A tryptophan near the target's N-terminus sits beside the beta strands that form most of the binding site. The target is a UbiC transcription regulator-associated domain-containing protein from Micromonospora, and the binder is a 63-residue minibinder.

Target sequence: MGQPRWNTTSDRYLSPTVGDAWAAEAAASGQRGTQRILDATTLPAPDDIAQMLGLPAGASVVRRRRLILADDQPVELATSYWAASLADLTVLGDPQKIPGGTARFLAELGYHPVEVREDLTARMSTTEEEMVLQGRVPQLVQSEPVLVLTRIQLDESGQPFQVDVNVMREGQHTRYVRQAG

Starting binder: SNTTRIVELIVSAFKDNGDVYLLPEVTVTITDADGNETETTKYYVKPADEGLDINTDELEKLQ

Predicted starting complex, target first:
């Protein structure tokens, strides 16, 4: 009864053996990809994040935010969430670059994404998002259309361990490929 | 197997006349045993507030 699943260009972000996945993706398009860690902190989960992680309302999560750049231009705000019981007091909560990337770190702890669920929406950006994307005070930013990818990674027991909310500026896209033969 | 079928979905967002939309585009490439390729692209425009589940039957209709 199984259907072929989509493979996505984001699959390299899930691999524990791929280095800087964004740099590799940007290079395939002829661009220089960089990223900047904005912050990493523990906070009460937003309701939708708690629900997606299978946590009680108000449970603590570690939130890690990254600004994604193509040719030095901000193109995406990427936010990752983990339960605090998993991520608190780890490098995930440290606002420094993680050597080898988060996927390798999680794999070393035994977390492997055997299922990935992705949903796409579009909306106008928020003021908070634009302060980061444009690097300006709230009075000077303007909203723009954004593509929002929400991704849930589940381990082999079916437990969600990571939620990503990736806000992509106009001109960005997501790409999915599957072979059906 | 002597035939290959590749399905590619590209999703982007855009604003038109004050409203935000999703633009899913599906390209199907069929390569036969001799290496000949046939490529067809279809798309539709979806209101942003409906969202898009990439595993939905709606996208299967474009393939």
């Amino acid at each position: 009864m199984g259907q072929p699943r989509w493979n996505t260009t984001s699959d390299r972000y899930l691999s524990p053996t791929v280095g800087d996945a964004w740099a590799a993706e940007a290079a395939a398009s002829g661009q220089r990809g960089t990223q900047r860690i904005l912050d990493a902190t523990t906070l009460p989960a937003p309701d939708d994040i708690a629900q997606m992680l299978g946590l009680p309302a108000g449970a603590s999560v570690v939130r890690r935010r990254r600004l994604i750049l193509a040719d030095d231009q901000p193109v995406e705000l990427a936010t990752s969430y983990w339960a605090a019981s998993l991520a608190d007091l780890t490098v995930l909560g440290d606002p420094q670059k993680i050597p080898g990337g988060t996927a390798r770190f999680l794999a070393e702890l035994g977390y492997h994404p055997v299922e990935v669920r992705e949903d796409l929406t579009a909306r106008m950006s928020t003021t908070e998002e634009e302060m980061v994307l444009q690097g300006r005070v709230p009075q000077l930013v303007q909203s723009e259309p954004v593509l929002v990818l929400t991704r849930i990674q589940l381990d082999e027991s079916g437990q969600p361990f990571q939620v990503d909310v990736n806000v992509m500026r106009e001109g960005q896209h997501t790409r999915y490929v599957r072979q059906a033969g | 197997s002597n035939t290959t079928r590749i399905v590619e979905l590209i999703v982007s967002a855009f604003k038109d006349n004050g409203d935000v939309y999703l633009l899913p585009e599906v390209t199907v490439t069929i390569t036969d045993a001799d290496g000949n390729e046939t490529e067809t692209t279809k798309y539709y425009v979806k209101p942003a507030d409906e969202g898009l589940d990439i595993n939905t039957d709606e996208l299967e209709k474009l393939q």

All structures and outcomes here are computed predictions, not laboratory measurements. The binder's first strand pairs with the target backbone from Thr174 to Ala180, while its second strand and a loop lie against target residues Asp119 to Met124. Each round makes substitutions in the parent sequence, the best binder so far.

Round 1 puts leucine in place of Glu8, lysine in place of Ser12, leucine in place of Phe14 and asparagine in place of Gln63. Predicted affinity is far lower. In the parent, Glu8 forms a salt bridge with target Arg175, and Gln63 hydrogen-bonds to target Arg178. Losing these may matter, but the variant cannot be placed reliably.

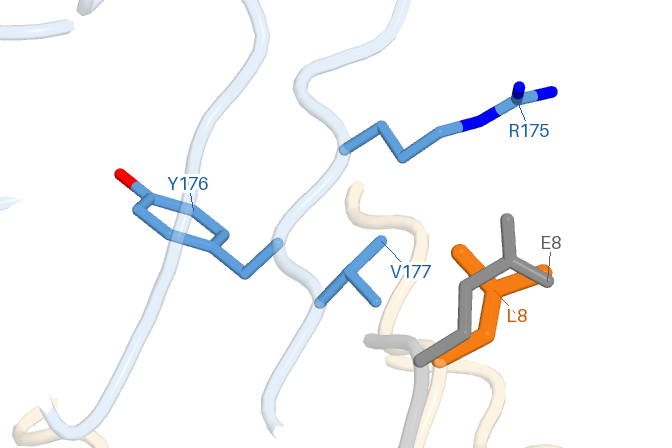
Leucine (new, orange) in place of Glu8 (old, gray), near target Arg175 and Val177 (blue). These views use one predicted model apiece and draw its polar contacts as dashes; a bond that most other predictions lack is treated as absent in the text.

Round 2 tries glutamate in place of Val7, isoleucine in place of Leu9, arginine in place of Ser12 and phenylalanine in place of Leu52. It ranks about the same, so the parent stays. Arg12 gains contact with target His173, while positions 7 and 9 keep their backbone hydrogen bonds but leave target Trp6. Gains and losses may cancel.

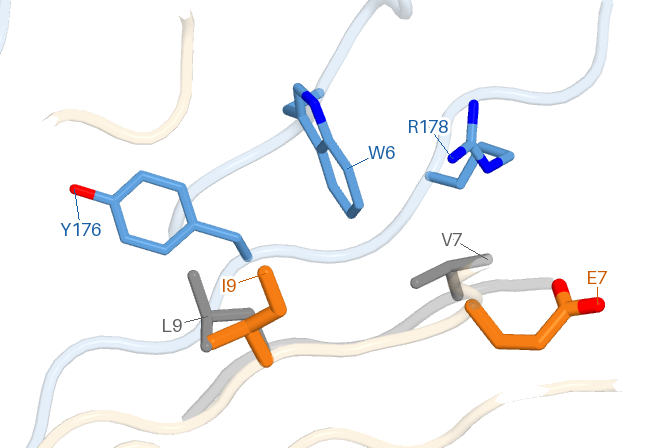
Isoleucine in place of Leu9 and glutamate in place of Val7, with target Trp6, Tyr176 and Arg178.

Round 3 has methionine in place of Leu9, serine in place of Ile10, isoleucine in place of Phe14 and phenylalanine in place of Asp53. It scores far below the parent. No dependable complex emerges; serine may be too small to cover target His173 and Arg175 as Ile10 does.

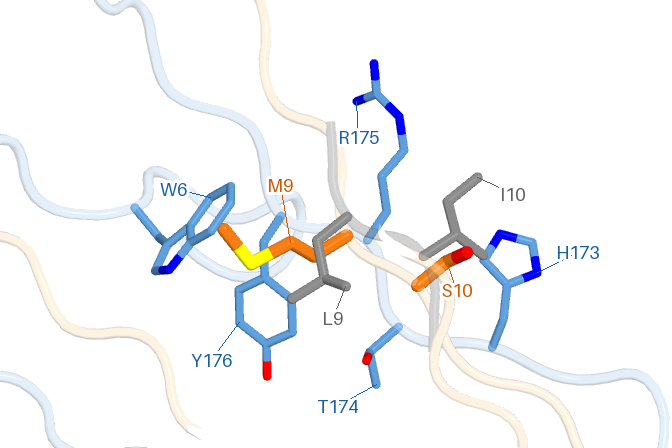
Methionine in place of Leu9 and serine in place of Ile10, overlaid on the parent's pose near target Trp6, His173 and Arg175.

In round 4, phenylalanine in place of Leu9 joins isoleucine in place of Ala13, tyrosine in place of Asp53 and asparagine in place of Gln63. The set is predicted to weaken binding greatly. Ala13 rests against target Leu147, and Leu9 against target Trp6 and Tyr176. Larger residues might crowd these spots, though the new geometry is uncertain.

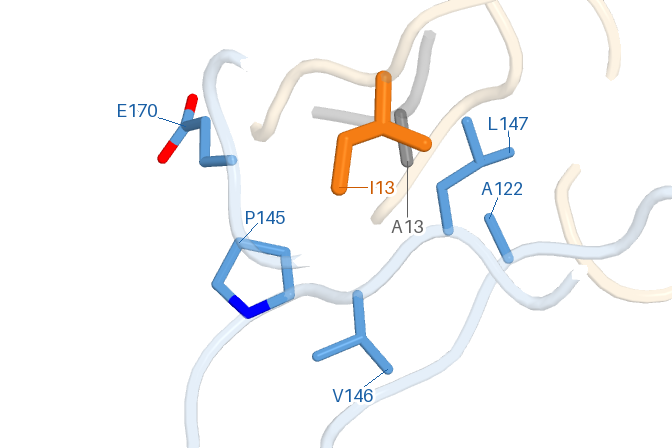
Isoleucine in place of Ala13, near target Pro145, Val146 and Leu147.

Round 5 makes one substitution, lysine in place of Ala48, and ranks worse. The alanine touches target Ala122, and with lysine the binder has no well-defined position. This small nonpolar contact probably suits a long, charged side chain poorly.

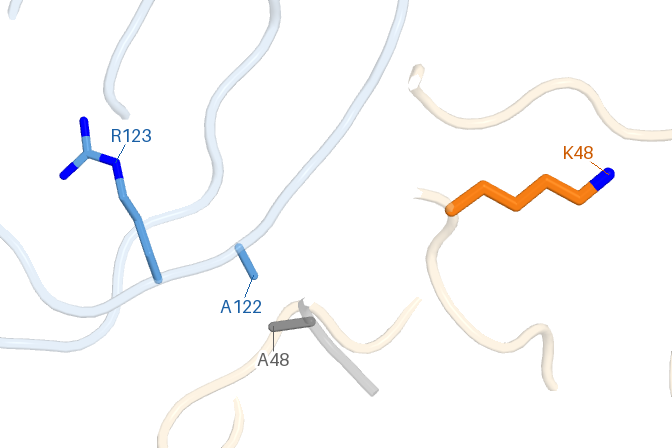
Lysine in place of Ala48, overlaid on the parent's pose beside target Ala122 and Arg123.

Round 6 brings glycine in place of Ser1, isoleucine in place of both Leu9 and Val11, and phenylalanine in place of Leu59. Predicted affinity is essentially unchanged, and the parent is retained. Both isoleucines preserve strand pairing, and side-chain contact with target Tyr176 passes from position 9 to 11. Similar aliphatic residues seem tolerated here.

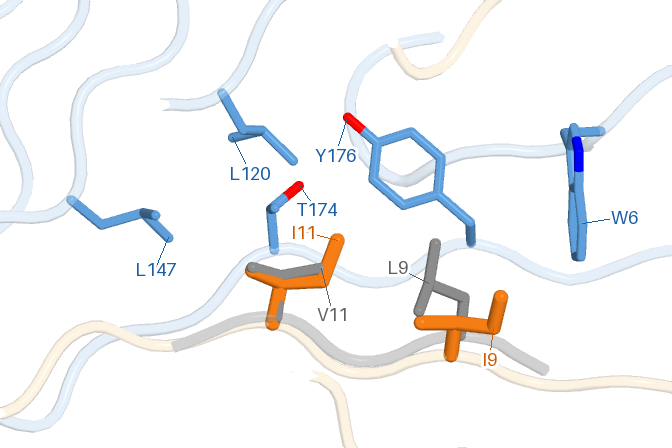
Isoleucine in place of Val11 and Leu9, with target Trp6, Leu120 and Tyr176.

Round 7 combines alanine in place of Arg5, methionine in place of both Leu9 and Ala48, and lysine in place of Leu52. The modelled interface deteriorates. Leu52 lies against target Leu120, where a charge may be unwelcome, but without a trustworthy structure the cause stays open.

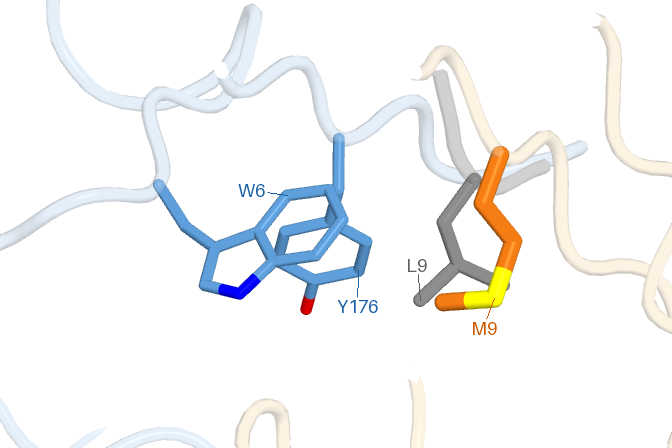
Methionine in place of Leu9, near target Trp6 and Tyr176.

Round 8 tests glutamate in place of Val7 alone. It is predicted to strengthen binding, and the variant becomes the parent sequence. Glu7 keeps valine's contact with target Trp6 and its backbone hydrogen bond to target Arg178, and adds packing and a salt bridge with that arginine. The charge pair likely outweighs the hydrogen bonds lost by binder Ile54 and Gln63. In round 2, among other substitutions, the same glutamate forms no such bridge.

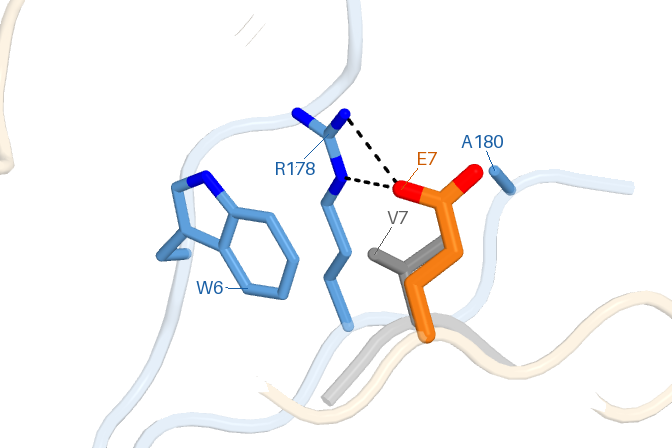
Glutamate in place of Val7, with target Trp6, Arg178 and Ala180.

Round 9 introduces lysine in place of Ser12, leucine in place of Phe14, isoleucine in place of Val20 and glutamine in place of Glu60. The variant ranks far worse. Its placement is unresolved, but neutral glutamine cannot keep the parent's salt bridge from Glu60 to target Arg178, which may contribute.

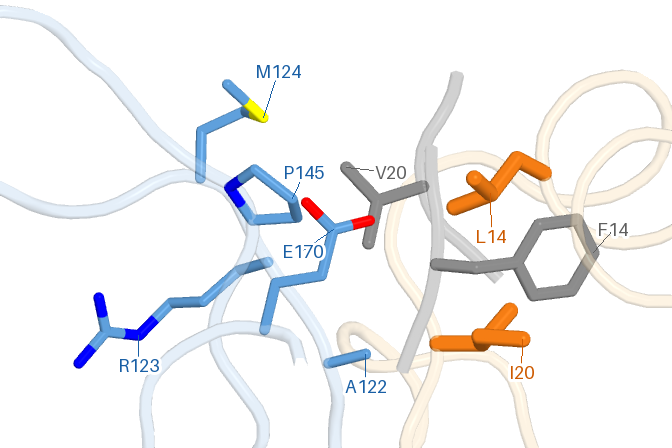
Isoleucine in place of Val20 and leucine in place of Phe14, overlaid on the parent's pose near target Met124 and Pro145.

Round 10 uses tyrosine in place of Leu9, glutamine in place of both Val11 and Leu22, and valine in place of Ser12. Predicted affinity falls sharply. Val11 contacts target Leu120, and Leu22 meets target Thr121 and Ala122. Polar amides plausibly disrupt this packing, though no reliable pose confirms it.

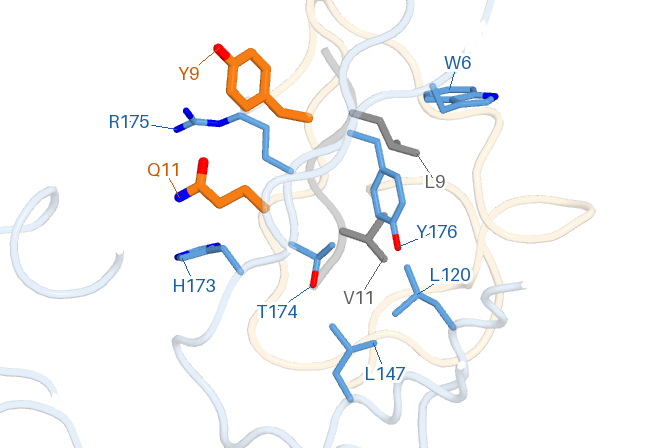
Tyrosine in place of Leu9 and glutamine in place of Val11, near target Trp6, Leu120 and Tyr176.

Round 11, with only arginine in place of Lys15, scores far below the parent. Both residues touch target Met124 and Pro145, so the local contacts do not explain the drop. Farther off, binder Arg5 leaves target Ala180 and approaches target Arg178, where like charges may repel.

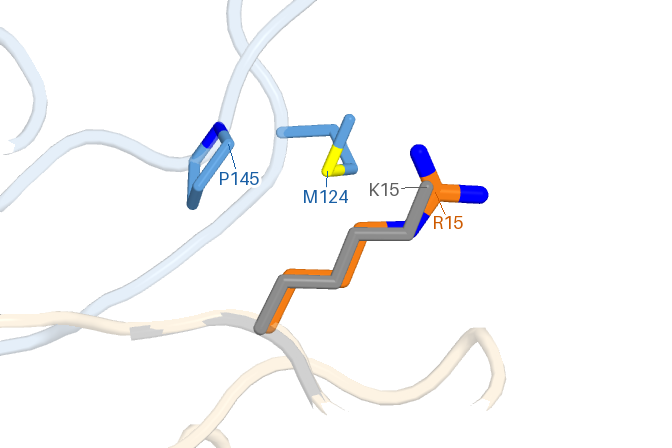
Arginine in place of Lys15, beside target Met124 and Pro145.

Round 12 puts threonine in place of Ile6, arginine in place of both Lys15 and Asp53, and leucine in place of Pro24. The modelled interface improves, and all four substitutions enter the parent sequence. Asp53 sits near another acid, target Asp119, whereas Arg53 forms a salt bridge with it. Binder Asn55 also gains a hydrogen bond to the backbone of target Trp6. The other three positions keep much the same contacts, so relief of repulsion is a plausible explanation, although no variant isolates it.

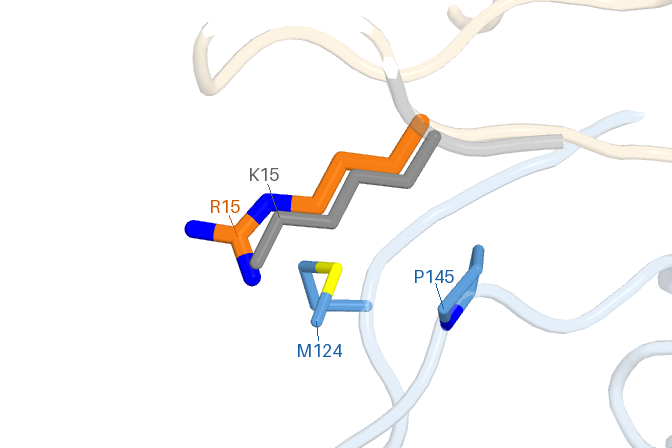
Arginine in place of Lys15, with target Met124 and Pro145.

Round 13 carries lysine in place of both Arg5 and Val11, aspartate in place of Glu8 and isoleucine in place of Val20. Binding is predicted to be much weaker. With no settled arrangement to inspect, two possible causes are a charge beside target Leu120 and an acid too short to reach target Arg175.

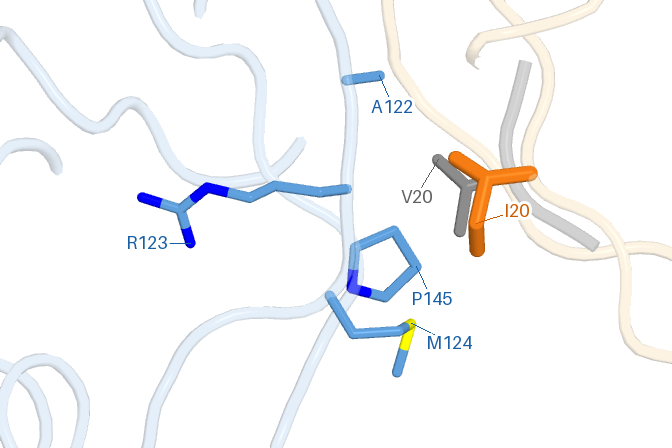
Isoleucine in place of Val20, near target Ala122, Arg123 and Met124.

Round 14 sets methionine in place of Arg5, tryptophan in place of Leu9, threonine in place of Ala48 and phenylalanine in place of Asn55. It ranks worse. Trp9 keeps the backbone bond to target Tyr176 but loses packing there, and Phe55 trades the hydrogen bond to target Trp6 for contact with target Arg117. Either loss could contribute.

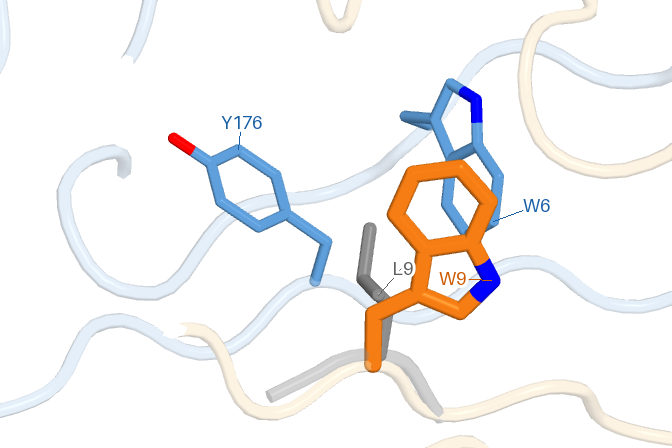
Tryptophan in place of Leu9, near target Trp6 and Tyr176.

Round 15 tries tyrosine in place of Leu9 by itself. Predicted affinity is lower. Strand pairing survives, but packing against target Tyr176 disappears, and binder Glu7 and Asn55 each lose an interaction with target Trp6. The ring appears to fit less well than leucine and to disturb its neighbours.

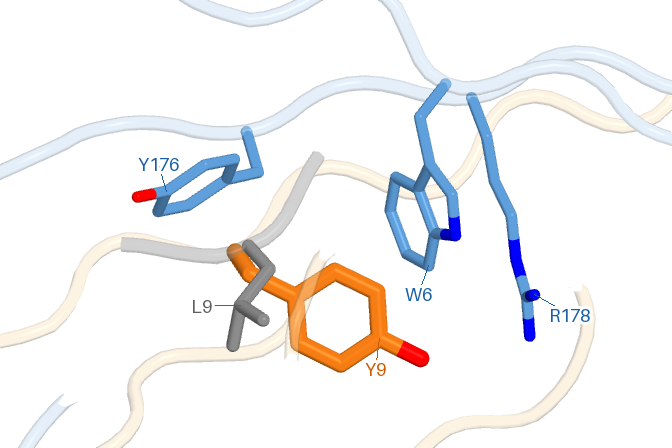
Tyrosine in place of Leu9, with target Trp6, Tyr176 and Arg178.

The best design comes from round 12 and ranks far better than the start. Its new residues are Thr6, Glu7, Arg15, Leu24 and Arg53, and its interface is modelled with confidence.

Final binder: SNTTRTEELIVSAFRDNGDVYLLLEVTVTITDADGNETETTKYYVKPADEGLRINTDELEKLQ

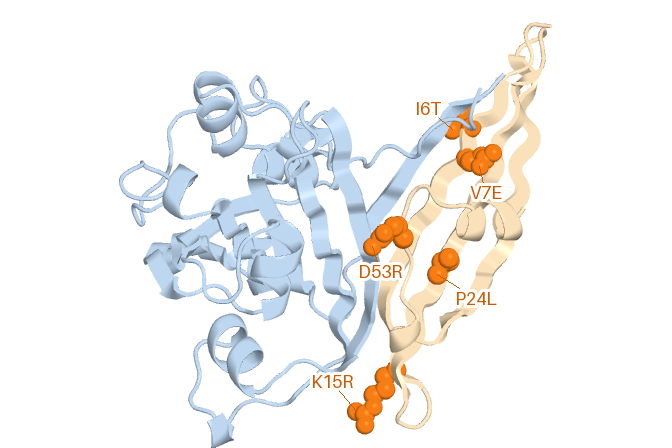
The final complex, with the target pale blue, the binder pale orange and side chains changed from the start as orange spheres.

For this target, the predictions favor a paired strand with complementary charges around it: binder Glu7 and Glu60 at target Arg178, Glu8 at target Arg175, and Arg53 at target Asp119. Only Glu7 has the support of a single substitution. They also favor medium-sized aliphatic residues at binder positions 9 and 11, against target Trp6, Tyr176 and Leu120. Binder Ile10, Val20, Leu22, Leu52 and Ile54 supply further nonpolar packing, Ala13 and Ala48 stay small, and Asn55 adds a hydrogen bond.

The predictions disfavor tyrosine at position 9, probably other aromatic residues there, and lysine at 48. Arginine at 15 is unfavorable alone, despite its presence in the best design. Polar residues at the nonpolar contacts and loss of the paired acids also look worth avoiding, though that evidence comes only from combined substitutions.